Side-chain replacements in a minibinder against bacterial acetyl-coenzyme A synthetase

Target, acetyl-coenzyme A synthetase: MGLPSPQYDVDLLAPDGRPVEVGEQGQIVVRTDKRHPIGLFRGYYRNETLTNEAHHDGIYYTGDLAWKDEDGYFWFVGRADDVIKSSGYRIGPFEVESALMTHPAVVECAITGVPDEIRGQVVKATVILSNEYKDKAGEALVKTLQEHVKQVTAPYKYPRIIEFVDELPKTISGKIRRVAIREKDGSNPTKE

Starting minibinder: QKSPKELLREAVARLREAIERSGGDKEALRRLAFRLAKELRRRGVPHEMASMILVQFMAWLNQ

This is the structural model for those sequences.
């Protein structure tokens, strides 16, 4: 994400509503011109509940989290509303994905929450292994990747479940279909 | 020739090595992390993947 658009006042706000400093994370917002209210743009007017929830006091909250550098560029670091809740912790999938992507065994991965009766959800990583590591798939590699995530982020953020796959389900545009992964995990019928 | 993931992994290794040598100069390391992210972008690494080095730096800062 580059420099803010001059057509709209785009800013990066801390949770308390102040503009962030350089090197500080915040939520990307759009400050709307009161002379041109969003409600008169017909598509948004018809979705009033979502607009009201996201638009407060002339500020539209996008849900995208970013970090601002010294040149004023915004760097995406996650979604405010894309959170896995596990044992009372709030875990951002992008941070877990980022940790796994730094290990040479991982070519690509998808991070999802799997329902769990004790924890609410547990973190699952669905991983495509590099060719060098494909013959090493197994419990030892799972533990290695889990320890890597613990050391790079935090002990509670590691994926409790790691599945190795040859491919990830994707849209026509090439984006990972996390809904398909969650459906397979949460509603998979017993194969007898 | 190198894939975006190989470029990312190399940039993270450079950041990690600098962390070990620096004695904890957080401001210099922050500037390096942003410089590496920008270098990844110039070499064609997609934005979200390039920003992963910054997420790794933030995780290190919060340890």
């Amino acid at each position: 994400m580059g420099l803010p658009s001059p057509q709209y006042d785009v800013d990066l706000l801390a949770p308390d509503g102040r503009p962030v400093e350089v090197g500080e994370q915040g939520q990307i917002v759009v400050r709307t011109d009161k002379r041109h209210p969003i409600g008169l743009f017909r598509g948004y007017y018809r979705n009033e509940t979502l607009t009201n929830e996201a638009h407060h006091d002339g500020i539209y909250y996008t849900g995208d989290l970013a970090w601002k550098d010294e040149d004023g560029y915004f760097w995406f670091v996650g979604r405010a509303d894309d959170v896995i809740k596990s044992s009372g912790y709030r875990i951002g999938p992008f941070e877990v994905e980022s940790a796994l992507m730094t290990h040479p065994a991982v070519v690509e991965c998808a991070i999802t929450g799997v329902p769990d009766e004790i924890r609410g959800q547990v973190v699952k990583a669905t991983v495509i292994l590099s060719n060098e590591y494909k013959d090493k798939a197994g419990e030892a590699l799972v533990k290695t990747l889990q320890e890597h995530v613990k050391q790079v982020t935090a002990p509670y953020k590691y994926p409790r479940i790691i599945e190795f796959v040859d491919e990830l389900p994707k849209t026509i545009s090439g984006k990972i279909r996390r809904v398909a992964i969650r459906e397979k995990d949460g509603s998979n019928p017993t194969k007898e | 020739q190198k894939s975006p993931k190989e470029l990312l992994r190399e940039a993270v290794a450079r950041l990690r090595e600098a962390i070990e040598r620096s004695g904890g100069d957080k401001e210099a390391l922050r500037r390096l992390a942003f410089r590496l992210a920008k270098e990844l972008r110039r070499r064609g690494v997609p934005h979200e993947m390039a920003s992963m080095i910054l997420v790794q730096f933030m995780a290190w800062l919060n340890q």

Every structure and outcome described here was computed, and none was confirmed by experiment.

Mutant 1. Q56I, compared with the starting design, was computed to favor binding. In the binder's third helix, Gln56 had only grazed target Glu95, Ser98, Ala99 and Val152, whereas Ile56 packed against Ser98 and Val152. A branched hydrocarbon probably suited this spot between target helices better than a polar amide. The mutant became the template, the best design so far and the basis for further replacements.

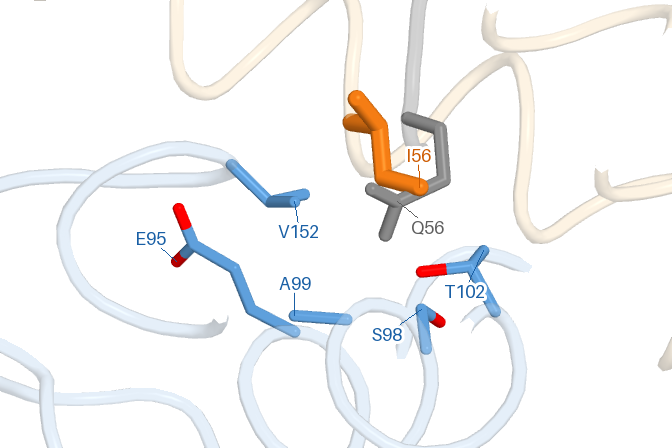
Q56I with target Glu95, Ser98, Ala99, Thr102 and Val152, showing the old side chain in gray, the new one in orange and target residues in blue. In every panel, a dashed line is a polar contact in that particular model; only those that persist from model to model count as bonds in the text.

Mutant 2. Relative to the template, F57H made the predicted interaction weaker. Phe57, in helix 3 of the binder, had rested against target Trp67. His57 made no steady contact with the target, and binder Val55 lost its packing on target Ser98. The smaller, more polar ring was apparently a poorer partner for tryptophan, and Phe57 was retained.

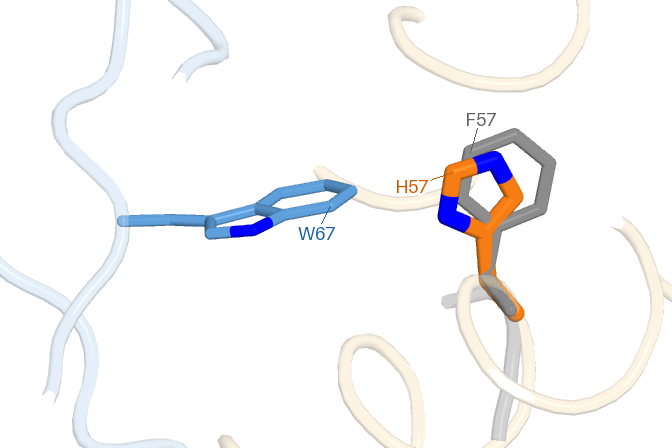
F57H beside target Trp67.

Mutant 3. The K5Q + R41K mutant was predicted to perform better than the template. In binder helix 1, Gln5 preserved the lysine's hydrogen bonds to the backbone of target Met101, His103 and Val106 and still packed on Met101, though no longer on Val107. In helix 2, Lys41 lay against target Trp75 as arginine had. Binder Gln63 gained a hydrogen bond to the backbone of target Val152. These small differences did not clearly explain the gain or assign it to either replacement. Both were carried forward.

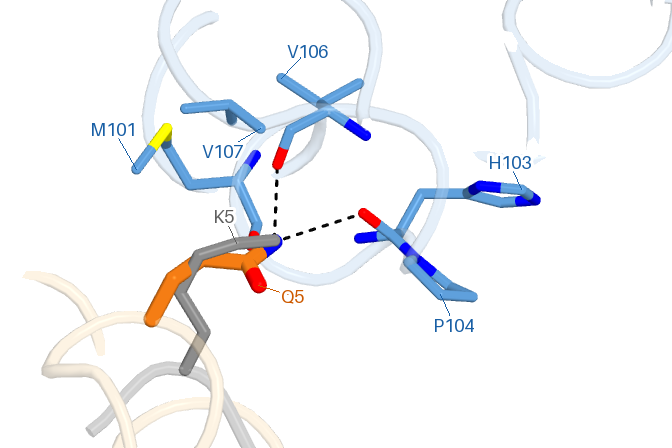
K5Q with target Met101, His103, Pro104, Val106 and Val107.

Mutant 4. K41R + I56P was a probable severe impairment to binding. The restored Arg41 exchanged target Trp75 for Tyr73 and formed salt bridges with Asp69 and Asp71, while Pro56 touched target Glu95 and Ser98 but missed Val152. The binder shifted on the target, and its Arg9 lost contact with target Thr102 and Pro104. Proline lacks the amide hydrogen needed within a helix and was the likelier cause, since earlier templates had carried Arg41, but it was not tested alone. The template was unchanged.

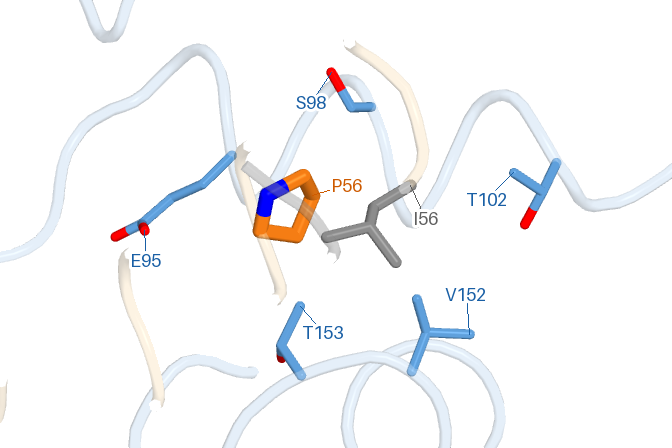
I56P with target Glu95, Ser98, Thr102, Val152 and Thr153.

Mutant 5. The modeled complex suggested that I56S greatly loosened binding relative to the template. Ser56 formed a hydrogen bond to the backbone of target Ser98 but gave up the isoleucine's packing on Ser98 and Val152. Binder Arg9 also lost its packing on target Thr102. A small polar group evidently could not substitute for nonpolar bulk reaching Val152, and Ile56 stayed.

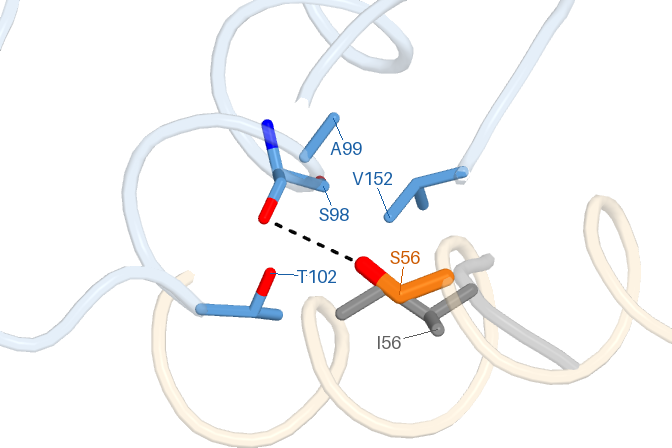
I56S with target Ser98, Ala99, Thr102 and Val152.

Mutant 6. For Q5L + L54V, the computed effect on binding was positive. Leu5 packed on target Met101 and Val107. It could not make the glutamine's hydrogen bonds to the backbone of Met101, His103 and Val106, but binder Arg9 took them over. In helix 3, Val54 touched target Trp67 and Trp75 as leucine had. The division of labor in helix 1, with leucine packing and arginine donating hydrogen bonds, was a plausible source of the gain, although neither replacement was isolated. This mutant became the template.

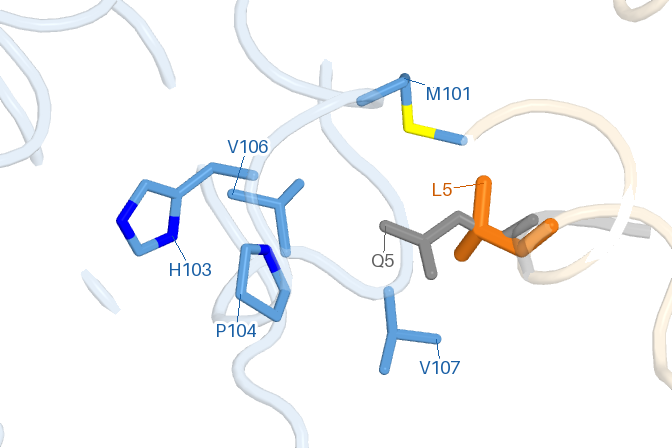
Q5L with target Met101, His103, Pro104, Val106 and Val107.

Mutant 7. Relative to the template, R30K + S51I made the modeled interaction much weaker. Arg30, in binder helix 2, had packed on target Trp67 and formed a salt bridge with Glu70; Lys30 merely brushed Val22. In helix 3, Ile51 packed on target Trp75 and Phe94 but had no hydroxyl to continue the serine's hydrogen bond to the Phe76 backbone. Either lost polar interaction could have mattered, and neither replacement was kept.

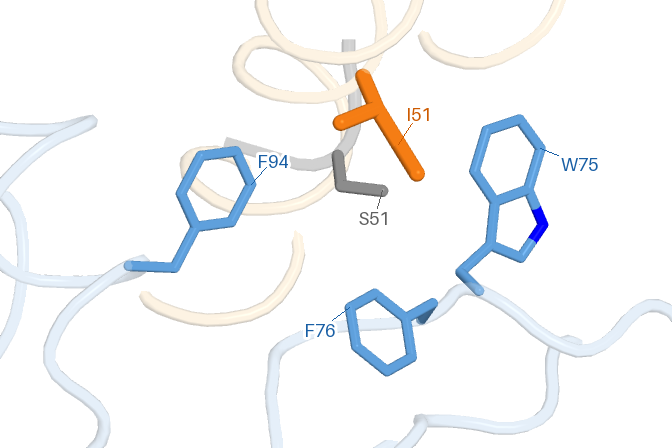
S51I with target Trp75, Phe76 and Phe94.

Mutant 8. The E48A + V54A mutant performed far worse than the template in the prediction. Both replacements shortened side chains in binder helix 3. Glu48 had packed on target Phe76, whereas Ala48 scarcely reached Phe94. Ala54 kept the valine's contact with target Trp67 but lost Trp75. Thinner packing over these aromatic residues was a likely cause, though the two effects could not be separated. The pair was discarded.

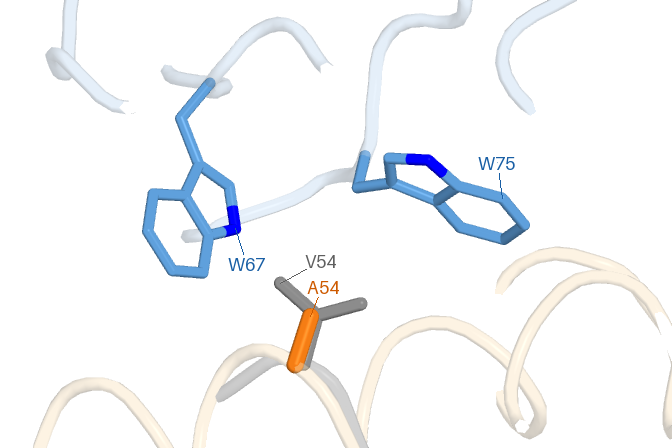
V54A with target Trp67 and Trp75.

Mutant 9. K38H probably made no real difference to predicted binding. Lys38, in binder helix 2, had formed salt bridges with target Asp69 and Asp71. His38 offered a hydrogen bond to Asp69 instead and preserved the packing on Tyr73 and Trp75. A polar group and continued cover of the aromatic rings thus seemed sufficient here. The template kept its lysine.

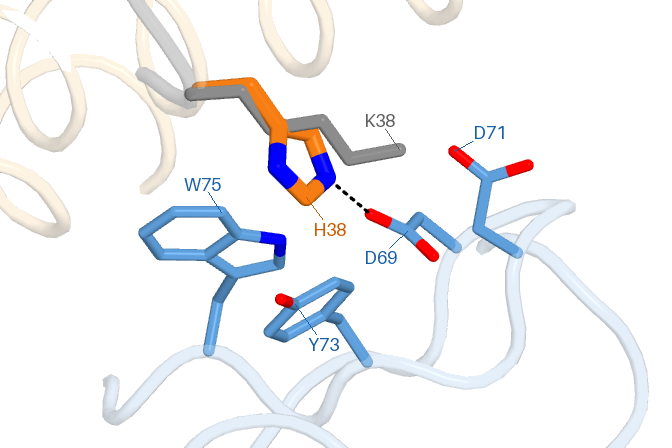
K38H with target Asp69, Asp71, Tyr73 and Trp75.

Mutant 10. The model suggested that V55A loosened binding compared with the template. From binder helix 3, Val55 had bridged Val77 on a target strand and Phe94, Glu95 and Ser98 on a target helix. Ala55 reached only Val77 and Phe94. Binder residues 56, 59 and 63 picked up new packing, but this apparently did not offset the missing methyl groups and contacts lost elsewhere. Val55 remained.

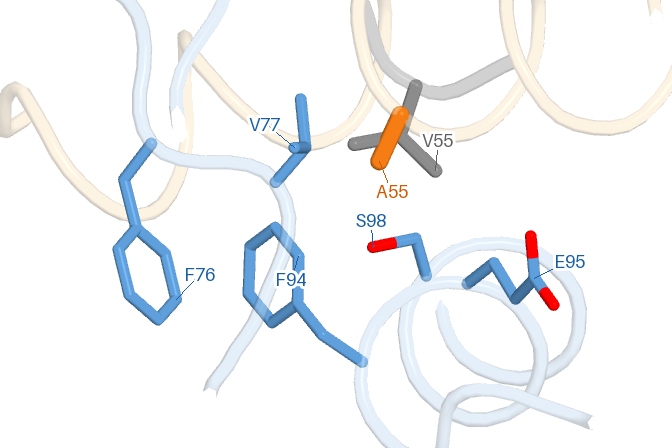
V55A with target Phe76, Val77, Phe94, Glu95 and Ser98.

Mutant 11. For R9I + V54A, the computed effect on binding was strongly negative. The mutant could not be placed on the target with confidence, so its contacts were unknown. In the template, Arg9 had packed on target Thr102 and Pro104 and donated hydrogen bonds to the nearby backbone, which an isoleucine side chain cannot do. Ala54, however, had also appeared in the much weakened mutant 8, so the loss could not be assigned to position 9 alone. Neither replacement was adopted.

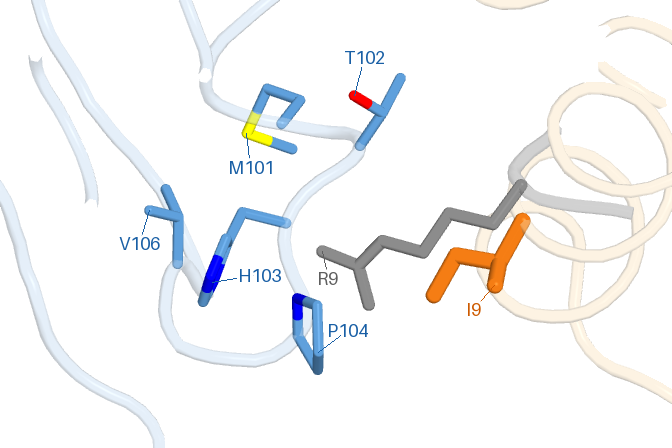
R9I with target Met101, Thr102, His103, Pro104 and Val106.

Mutant 12. Relative to the template, E48N left the predicted interaction neither stronger nor weaker. Binder Asn48 only skimmed target Phe76 and Phe94, so neither the glutamate's charge nor its packing on Phe76 seemed essential. This pointed toward V54A as the more damaging replacement in mutant 8, although asparagine was an imperfect stand-in for alanine. Glu48 was left in place.

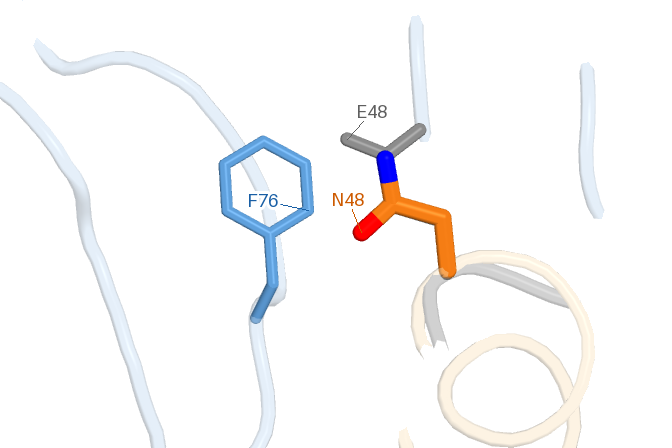
E48N beside target Phe76.

Mutant 13. The H47S + M58R mutant was predicted to perform on par with the template. In binder helix 3, Ser47 lost the histidine's packing on target Trp75 and found no stable partner. Arg58 stayed against target Trp67, as methionine had, but exchanged contact with Val77 for a hydrogen bond to Gln25. Both positions may have been tolerant, or a gain may have masked a loss. The template stood.

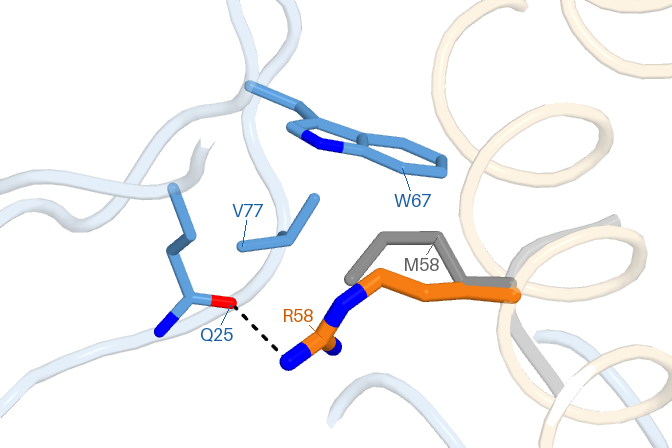
M58R with target Gln25, Trp67 and Val77.

Mutant 14. R31H + F34D was a probable major setback for binding, and the model gave no reliable arrangement of the complex. In the template's helix 2, Arg31 had hardly touched target Glu70, whereas Phe34 had packed on Trp67, Asp69 and Trp75. Aspartate would remove that aromatic surface and bring a negative charge near the target's acidic stretch from Asp69 to Asp71. F34D was therefore the stronger suspect, though it was not isolated. Both replacements were dropped.

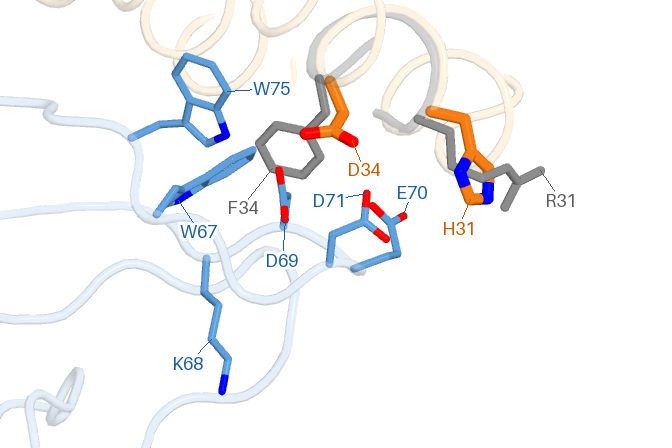
F34D + R31H laid onto the template's pose, with target Trp67, Lys68, Asp69, Glu70, Asp71 and Trp75.

Mutant 15. The modeled complex indicated that A37I + M49Y loosened binding greatly. Ile37, in binder helix 2, touched target Trp75 as alanine had, and Tyr49, in helix 3, packed on target Met101, which methionine had barely reached. Yet binder Phe34 lost target Trp75, Lys38 lost its salt bridge to Asp69, and Leu5 lost Val107. Added bulk at one or both sites may have displaced these neighbors. The template was retained.

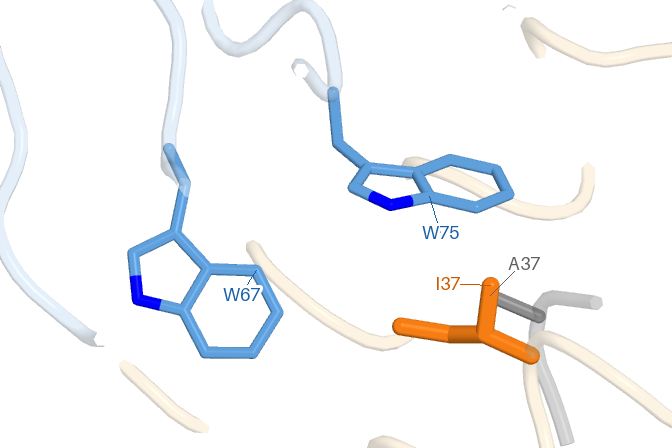
A37I with target Trp67 and Trp75.

Mutant 16. For R9Q + A59D, the computed outcome was strongly unfavorable, and no dependable binding orientation emerged. Glutamine is neutral and shorter than arginine, and might not have sustained the hydrogen bonds from binder position 9 to the backbone of target Met101, His103 and Val106. In helix 3, Asp59 introduced a charge where alanine had packed on target Thr153. Either could have been responsible, and neither was carried forward.

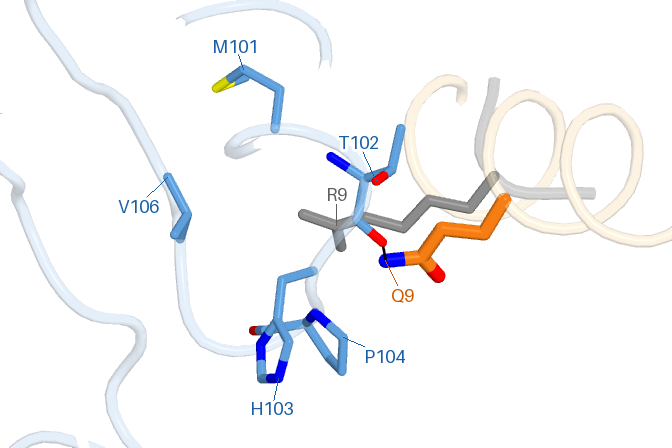
R9Q with target Met101, Thr102, His103, Pro104 and Val106.

Mutant 17. Relative to the template, L5M made the predicted interaction much weaker. Binder Met5 still packed on target Val107 but no longer on Met101, which lysine, glutamine and leucine at this position had all touched. That contact may have helped seat helix 1, although so small a change did not fully explain the size of the effect. Leu5 was kept.

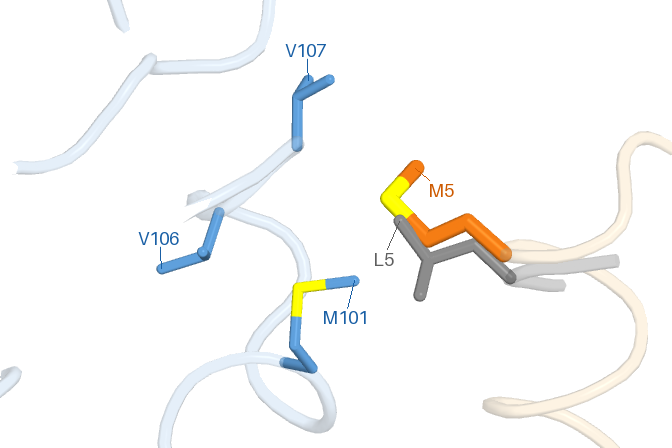
L5M with target Met101, Val106 and Val107.

The best design overall was mutant 6, which differed from the start by K5L + R41K + L54V + Q56I. It was predicted to bind far better than the starting design, with a confidently modeled interface.

Final minibinder: QKSPLELLREAVARLREAIERSGGDKEALRRLAFRLAKELKRRGVPHEMASMIVVIFMAWLNQ

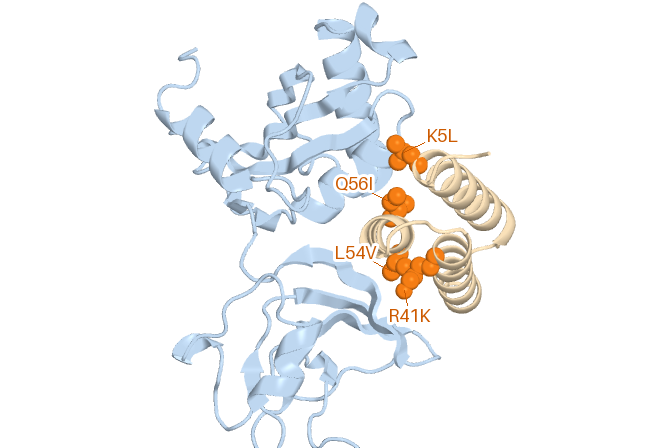
The final complex, with the target in pale blue, the binder in pale orange and side chains that differ from the start as orange spheres.

The predictions favored a binder that covered the target's nonpolar surfaces with closely fitted side chains. Single replacements gave the clearest evidence, supporting binder Ile56 against target Ser98 and Val152, Val55 between Val77 and the Phe94 helix, Phe57 on Trp67, and Leu5 across Met101 and Val107. Paired replacements suggested, less firmly, that target Trp67 and Trp75 called for a large nonpolar ring at binder position 34 and more bulk than alanine at 54.

The favored polar residues, also inferred from pairs, were binder Arg9 for the target backbone around His103, Ser51 for the Phe76 backbone, and Arg30 for Glu70. Binder positions 38 and 48, and perhaps 47 and 58, accepted other polar side chains. The predictions argued against serine or proline at 56, alanine at 55, histidine at 57 and methionine at 5, and more tentatively against aspartate at 34 or 59 and added bulk at 37 and 49.